Side-chain substitutions in a minibinder directed at ribonuclease VapC

The surface that the binder covers on the bacterial ribonuclease VapC is formed mainly by helices and their adjoining loops. It combines aromatic and aliphatic side chains with polar and charged ones, and the 72-residue minibinder lays two helices across it.

Target sequence: MNDLPDINVWLALVDKRHVHHAAAAHYWFDTSVRSRAFCRITANGFLRLSSNANVLPNPLSPHEAWITYRQFLLLPIIRWLPEPPTLDDSYCALTCAPGFFHRLWTDAYLAAFAISGQCRLVSFDGDFNRFAGLDFLHLSGPPP

Starting binder sequence: VSEADLSPAQREFRRRFRPAAEAILDAIVGQLDENRARRARGLPPLSATEVFRRFGRVLGRIKPDFDDFLAE

The two are predicted to dock like this:
Amino acid sequence: MNDLPDINVWLALVDKRHVHHAAAAHYWFDTSVRSRAFCRITANGFLRLSSNANVLPNPLSPHEAWITYRQFLLLPIIRWLPEPPTLDDSYCALTCAPGFFHRLWTDAYLAAFAISGQCRLVSFDGDFNRFAGLDFLHLSGPPP
Amino acid sequence: VSEADLSPAQREFRRRFRPAAEAILDAIVGQLDENRARRARGLPPLSATEVFRRFGRVLGRIKPDFDDFLAE
Repeated sequence: MNDLPDINVWLALVDKRHVHHAAAAHYWFDTSVRSRAFCRITANGFLRLSSNANVLPNPLSPHEAWITYRQFLLLPIIRWLPEPPTLDDSYCALTCAPGFFHRLWTDAYLAAFAISGQCRLVSFDGDFNRFAGLDFLHLSGPPP
Repeated sequence: VSEADLSPAQREFRRRFRPAAEAILDAIVGQLDENRARRARGLPPLSATEVFRRFGRVLGRIKPDFDDFLAE
């Protein structure tokens, strides 16, 4: 089974000064996890947000972001996953459920990707607990 | 789950994999920190050629450990 780390996990991993760096690194060293995947949305999010000074304390240049992303893709423990063909079934179910509201569209997409692709979603964002049927690893990080 | 719950082969595999995963992360984060230091001194960042040359050496050293891990 592939893990699908959310963008926030990748951002925390590449910057030692990120508040969640230690937790992201601990996850990276976990020998029980056999593969970690990018998809189009998380790859694009990494490139965009890693270069944003409002997001990372030590932003990357766009060139550095591309180099780092390509370094990850060279690793045998990293997979790139295309959009699952059945994604819309899960996506519709999550977005038509009671309590859904418009700010959840992006989170629901990632949750639907993970459900339909049979991945475990990995994120620091506990709001993913709201999605029924999602295999979710919530990284809360070690206490400061 | 303690180390005592693992077979000798599982303990050896974890022993080899964890340093390899640490070396990868150290290489990536280290080059980004070096670029920050270069930028602070008015120097250009490491070229892509230099970054991938350094990374290739790390990958060559640890690739057998990752291949063994994925084959399990």

All structures and outcomes described here are computed rather than measured, and real binding may differ. Each variant is compared with the parent sequence, meaning the best design up to that point. Residues of VapC are marked as the target's, and all others belong to the binder.

1. In the F17A+V29L variant, the interaction with the target is predicted to be strengthened. On the first helix, A17 still touches target T31, while L29 keeps valine's contacts with target V14 and K16, perhaps fitting better through its greater reach. Elsewhere, P45 and L46 engage target H63, and R36 loses its hydrogen bond to target N58. Neither edit can be credited alone, and both enter the parent sequence.

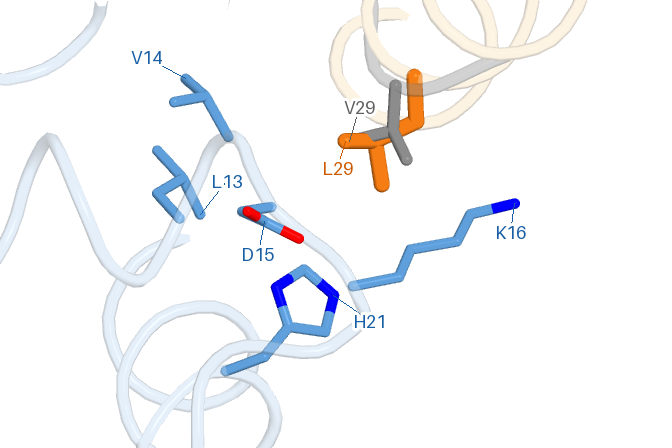
V29L beside target L13, V14, D15, K16 and H21, with the old side chain in gray, the new one in orange and target residues in blue. These views use one predicted model apiece and draw its polar contacts as dashes; the text counts only contacts that most of the models share.

2. For R14H+E22Q+V51S, no effect on affinity is expected. H14 only grazes target T31 and R34, whereas arginine lies against target T31 and S32, and Q22 stays on target F29. On the second helix, S51 retains target I67 and adds a backbone hydrogen bond to target Q71, which I28 no longer touches. The edits are not retained.

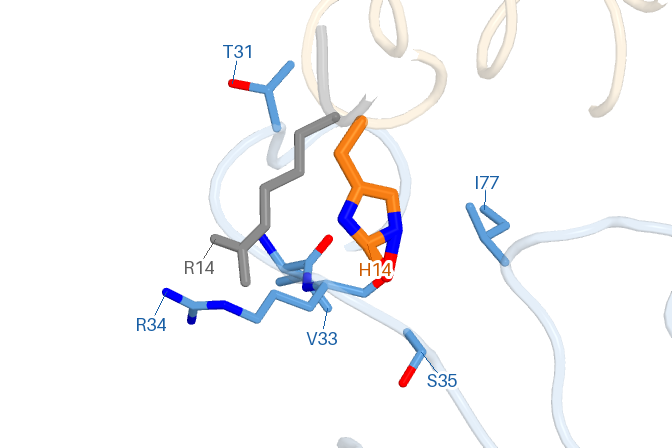
R14H near target T31, V33, R34, S35 and I77, with the old binder superimposed on the new pose.

3. R14H alone appears to have no effect on predicted binding. Histidine preserves the contacts with target T31 and S32 and hydrogen-bonds to that threonine's side chain and backbone. Such bonds may merely replace those made with water. The parent sequence is unchanged.

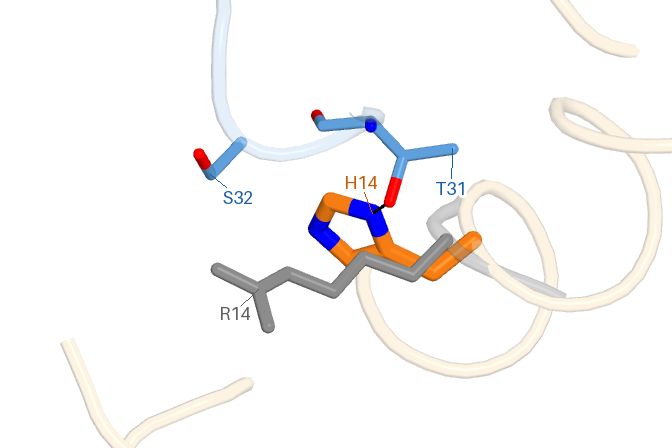
R14H beside target T31 and S32.

4. Introduced into this binder, E22Q+E72D is a neutral change for modelled binding. Glutamine rests on target F29 as glutamate does, suggesting that this contact needs no charge. The shorter D72, at the C-terminus, gives up the salt bridge to target R34 without evident cost. Neither edit is kept.

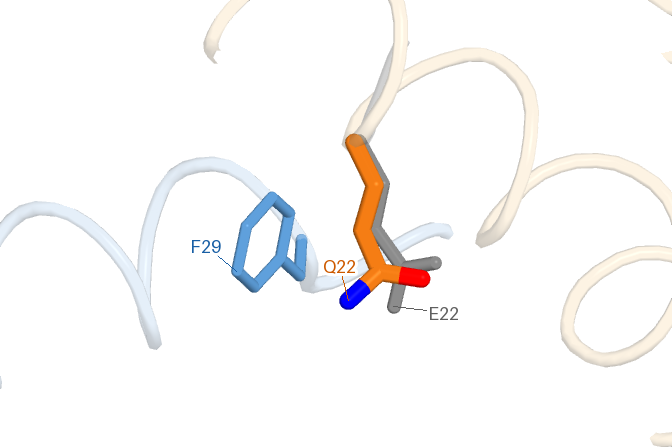
E22Q beside target F29.

5. In the I24L+L46Y+F55E variant, the predicted interaction is greatly weakened. L24 still meets target L75, but E55 loses that contact, keeping only target Q71. The loop residue Y46 lacks leucine's backbone hydrogen bond to target H63, and N35 parts from target E64. Replacing an aromatic ring with a carboxylate beside a nonpolar surface is a plausible cause, although it is not isolated here. The variant is discarded.

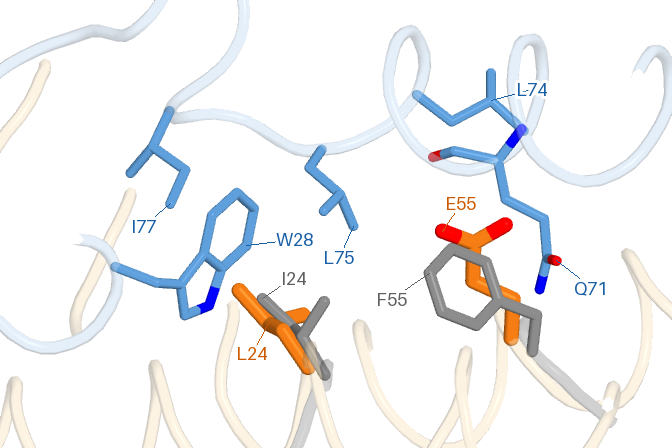
F55E and I24L among target W28, Q71, L74, L75 and I77.

6. The expected effect of F13N+R14H+A17F on affinity is beneficial. The restored F17 reaches target F29, T31 and I77, where alanine touches only the threonine. H14 lies against target T31, position 13 has no lasting contact either way, and K63 and L70 gain contacts with target P76 and R34, respectively. Since R14H alone is neutral, burial of the ring is an attractive explanation, but F13N may also contribute. All three edits are carried forward.

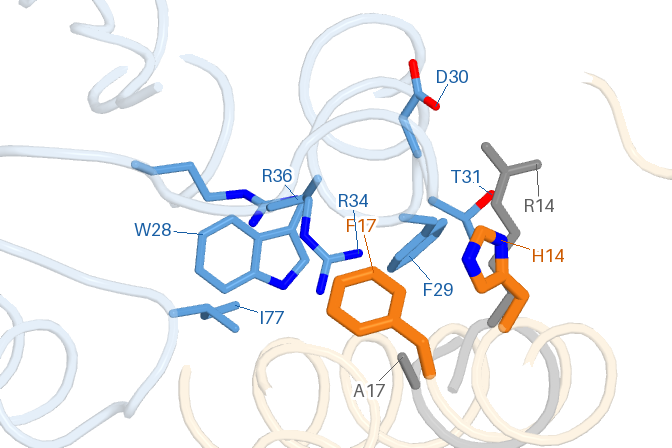
A17F and R14H with target residues including F29, T31, R34 and I77.

7. I24T+I28V+F55I appears to impair predicted binding severely. T24 stays on target L75 and hydrogen-bonds to target W28, and V28 keeps target Q71 and F72. I55, however, retains target L75 while losing target Q71 and L74. Each edit shrinks a hydrophobic side chain, and new hydrogen bonds, including one from Q31 to target T68, probably cannot offset the looser packing. The parent sequence stands.

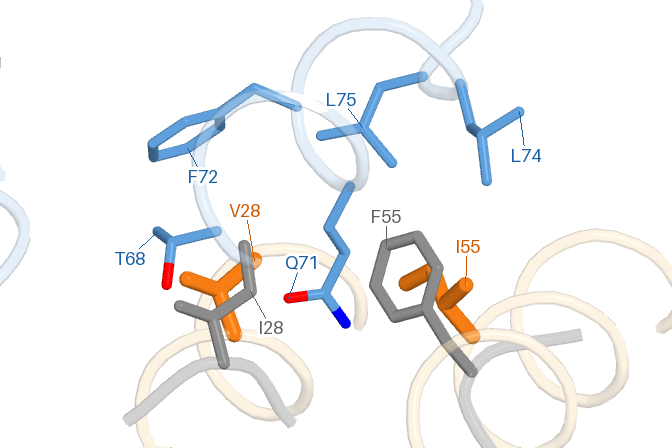
F55I and I28V beside target T68, Q71, F72, L74 and L75.

8. Introduced into this binder, I62V is an improvement for computed binding. This second-helix position makes no persistent contact with the target as either isoleucine or valine, so the contacts do not explain the gain. V62 joins the parent sequence.

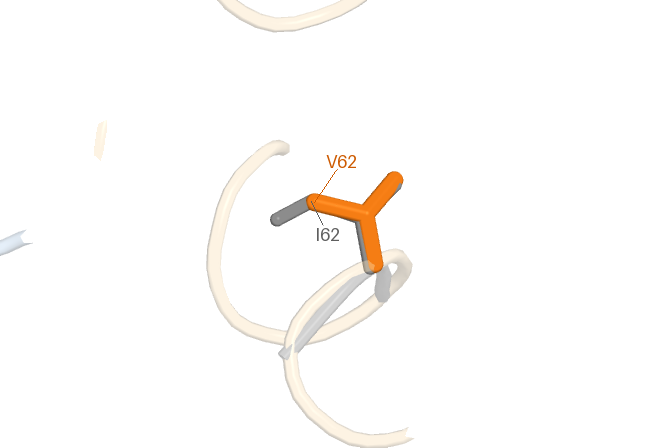
I62V, with no target residue near enough to be drawn.

9. In the T49E+E72D variant, the interaction is predicted to be preserved. Position 49, on the second helix, does not engage the target before or after the edit. D72 only brushes target R34, again suggesting that the terminal salt bridge is dispensable. The edits are not adopted.

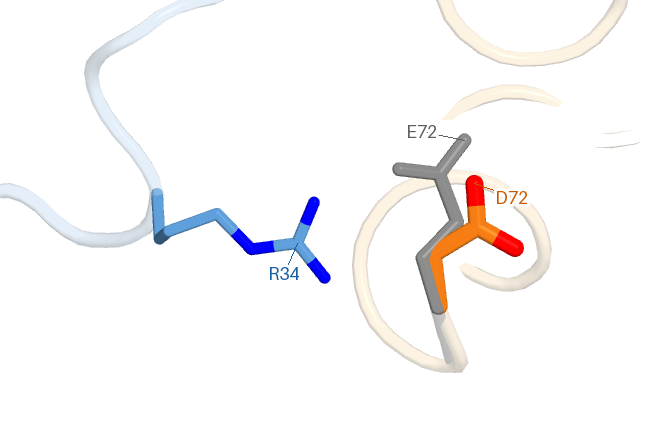
E72D beside target R34.

10. No effect on affinity is expected from V51S+E72D. S51 remains against target I67 and forms a backbone hydrogen bond to target Q71, while P45 and L46 pick up target H63. The salt bridge to target R34 is lost, as is the contact of I28 with target Q71. These changes may be minor or may cancel, and the parent sequence is retained.

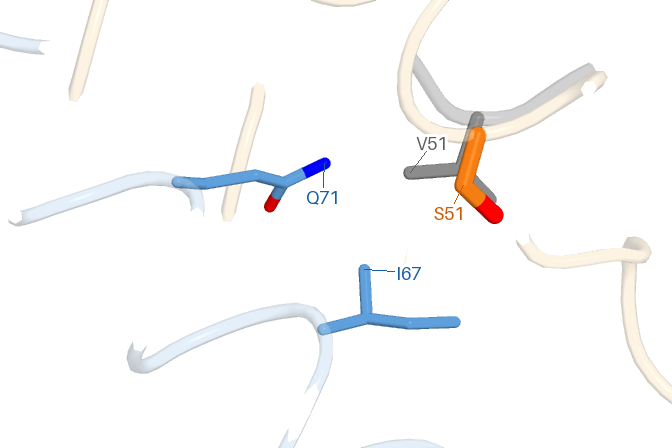
V51S beside target I67 and Q71.

11. I24L appears to impair modelled binding. Both isomers touch target L75, and the only contact lost is a distant one, between K63 and target P76. With size and hydrophobicity essentially unchanged, the shape of the β-branched isoleucine may be what suits this site. The edit, which could also account for part of the loss in variant 5, is rejected.

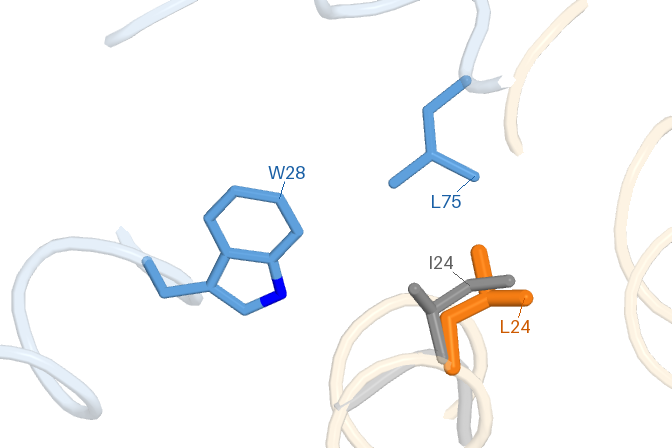
I24L beside target W28 and L75.

12. Introduced together, F17R+A21L is a setback for predicted binding. R17 keeps target T31 but loses the hydrophobic target residues F29 and I77. L21 preserves the backbone hydrogen bond to target W28 and touches more of the surface than alanine, yet F55, F69 and L70 each lose a contact. Removal of the ring, crowding by leucine, or both could be responsible. Neither edit is kept.

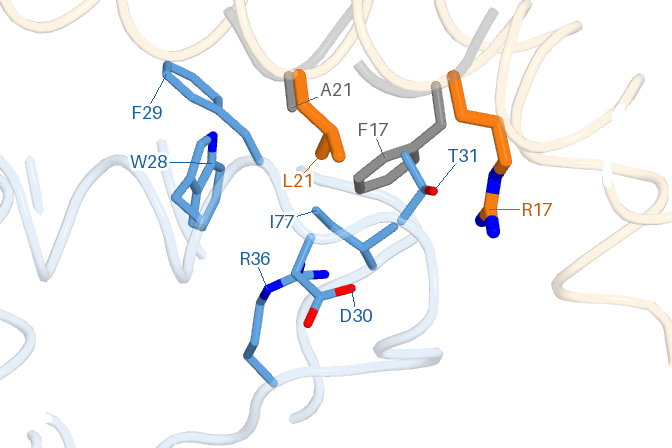
F17R and A21L with target residues including W28, F29, T31 and I77.

13. In the A27V variant, the computed interaction is preserved. Neither side chain makes a stable contact with the target from this first-helix position, so the added methyl groups presumably bury none of its surface. The parent sequence keeps alanine.

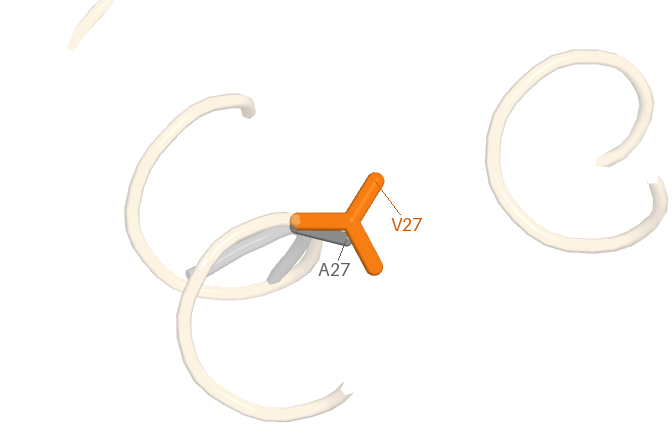
A27V, with no target residue close enough to appear.

14. For V51S alone, the expected affinity is about the same. Serine maintains the contact with target I67, this time without a hydrogen bond to target Q71. As in variant 10, P45 and L46 gain target H63 while I28 loses target Q71. A small polar residue thus seems tolerated here, but it is not carried forward.

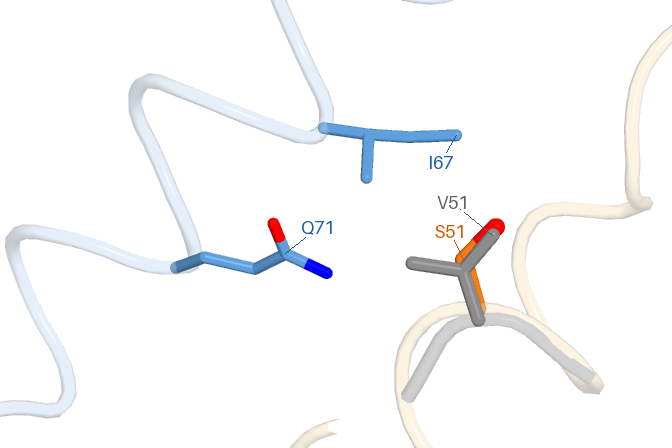
V51S with target I67 and Q71.

15. H14R+A21G+L32I appears to reduce predicted binding. R14 still touches target T31 but brings its positive charge near target R34, and R36 likewise approaches target R17. G21 keeps the backbone hydrogen bond to target W28 but loses target F29, while I32 holds target L60 and loses target E64. Repulsion, reduced packing and glycine's low helix propensity are all possible causes. The variant is set aside.

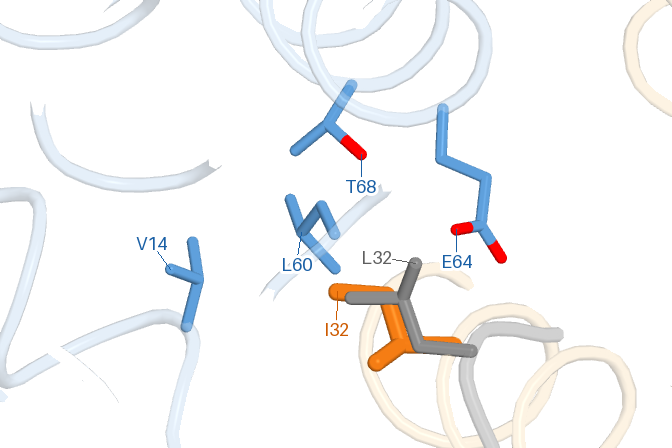
L32I among target V14, L60, E64 and T68.

16. Introduced into this binder, L25F+A48G+L70F is a large setback for modelled binding. F25 keeps target L13 and W28 but trades target A25 and F29 for target F72, and nearby A21 loses its backbone hydrogen bond to target W28. F70 loses target P76 and the backbone hydrogen bond to target R34, while position 48 remains marginal to the interface. The rings may be too bulky for sites that accommodate leucine, though glycine could also destabilize the second helix. None of the edits is retained.

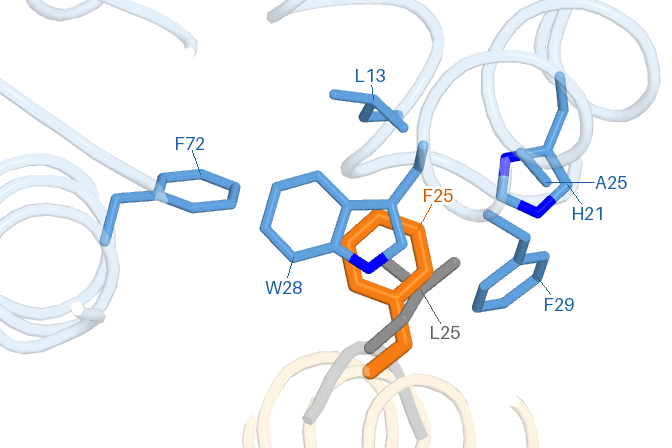
L25F among target L13, H21, A25, W28, F29 and F72.

17. In the E22Q variant, the predicted interaction is maintained. Q22 continues to lie against target F29, although L25 loses touch with target A25. In agreement with variants 2 and 4, an amide seems to serve as well as the similarly sized carboxylate. The parent sequence keeps E22.

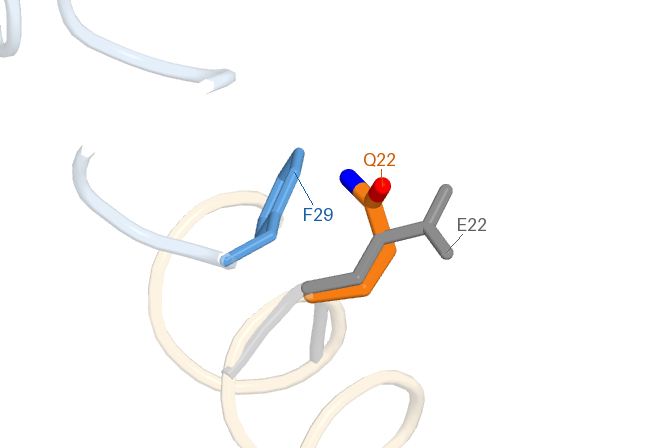
E22Q next to target F29.

18. S7T is expected to leave affinity unchanged. The residue lies in the N-terminal loop and has no regular contact with the target in either form, consistent with a neutral exchange of hydroxyl-bearing side chains. The edit is not adopted.

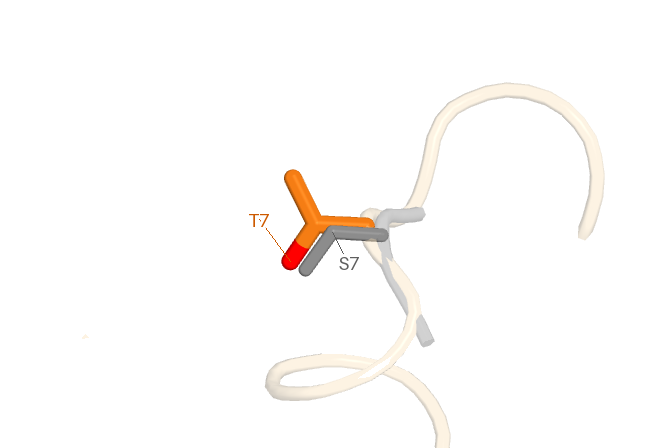
S7T, with no target residue within drawing distance.

19. L29Q+F55Q+A71W appears to impair computed binding greatly. Q29 replaces leucine's packing with hydrogen bonds to the backbone of target L13, V14 and K16. Q55 hydrogen-bonds to target Q71 but loses target L74 and L75, and W71 finds no stable partner. F17, I28 and F52 also lose contacts. The new polar bonds probably fail to repay the cost of desolvation and lost hydrophobic burial, and the parent sequence stands.

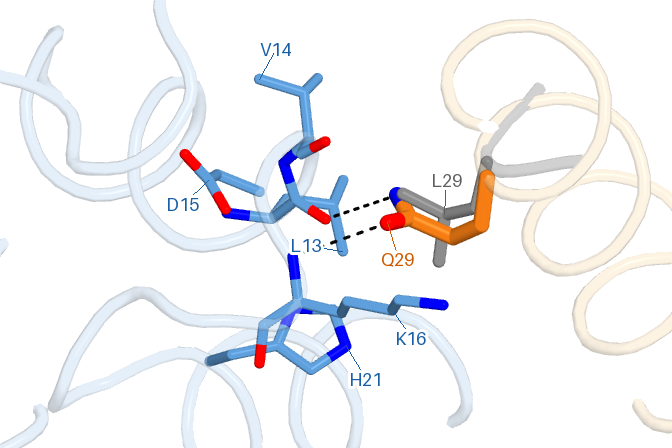
L29Q beside target L13, V14, D15, K16 and H21.

The best design overall is variant 8, which differs from the start by F13N+R14H+V29L+I62V. It is predicted to bind far better than the starting design, and its interface is modelled with confidence.

Final binder sequence: VSEADLSPAQRENHRRFRPAAEAILDAILGQLDENRARRARGLPPLSATEVFRRFGRVLGRVKPDFDDFLAE

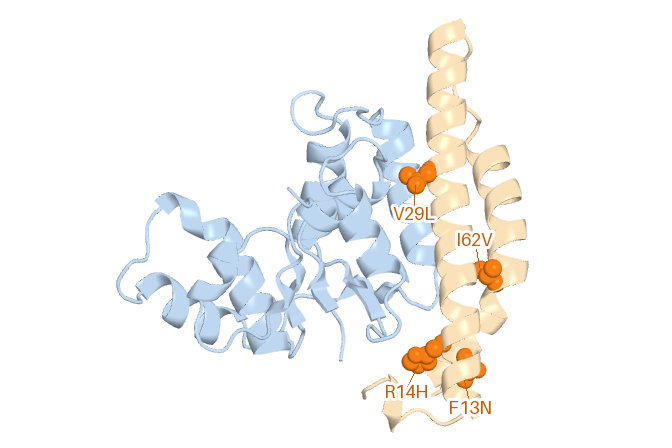
The final complex, with the target in pale blue, the binder in pale orange and side chains that differ from the start as orange spheres.

The predictions favor a binder that covers this surface with closely fitted hydrophobic side chains. On the first helix, these are an aromatic F17 against target F29 and I77, a small A21 whose backbone bonds to target W28, isoleucine rather than leucine at position 24, and the aliphatic L25, I28, L29 and L32. On the second, F55 spans target Q71, L74 and L75, and every variant replacing it fares far worse, though always alongside other edits. L70 covers target P76 and I77 and bonds through its backbone to target R34. The aromatic F52, F66 and F69 extend the interface, as do polar links from D33 to target K16 and from N35 and R39 to target E64, but none of these is tested by an edit.

Modest changes at positions 7, 14, 22, 27, 49, 51 and 72 appear tolerated, and valine is favored at position 62 despite lying off the interface. The predictions argue, mostly from combined edits, against polar or charged residues at positions 17, 29 and 55, extra bulk at 21, 25 and 70, and glycine within the helices. Added hydrogen bonds are not expected to compensate for lost hydrophobic packing on this target.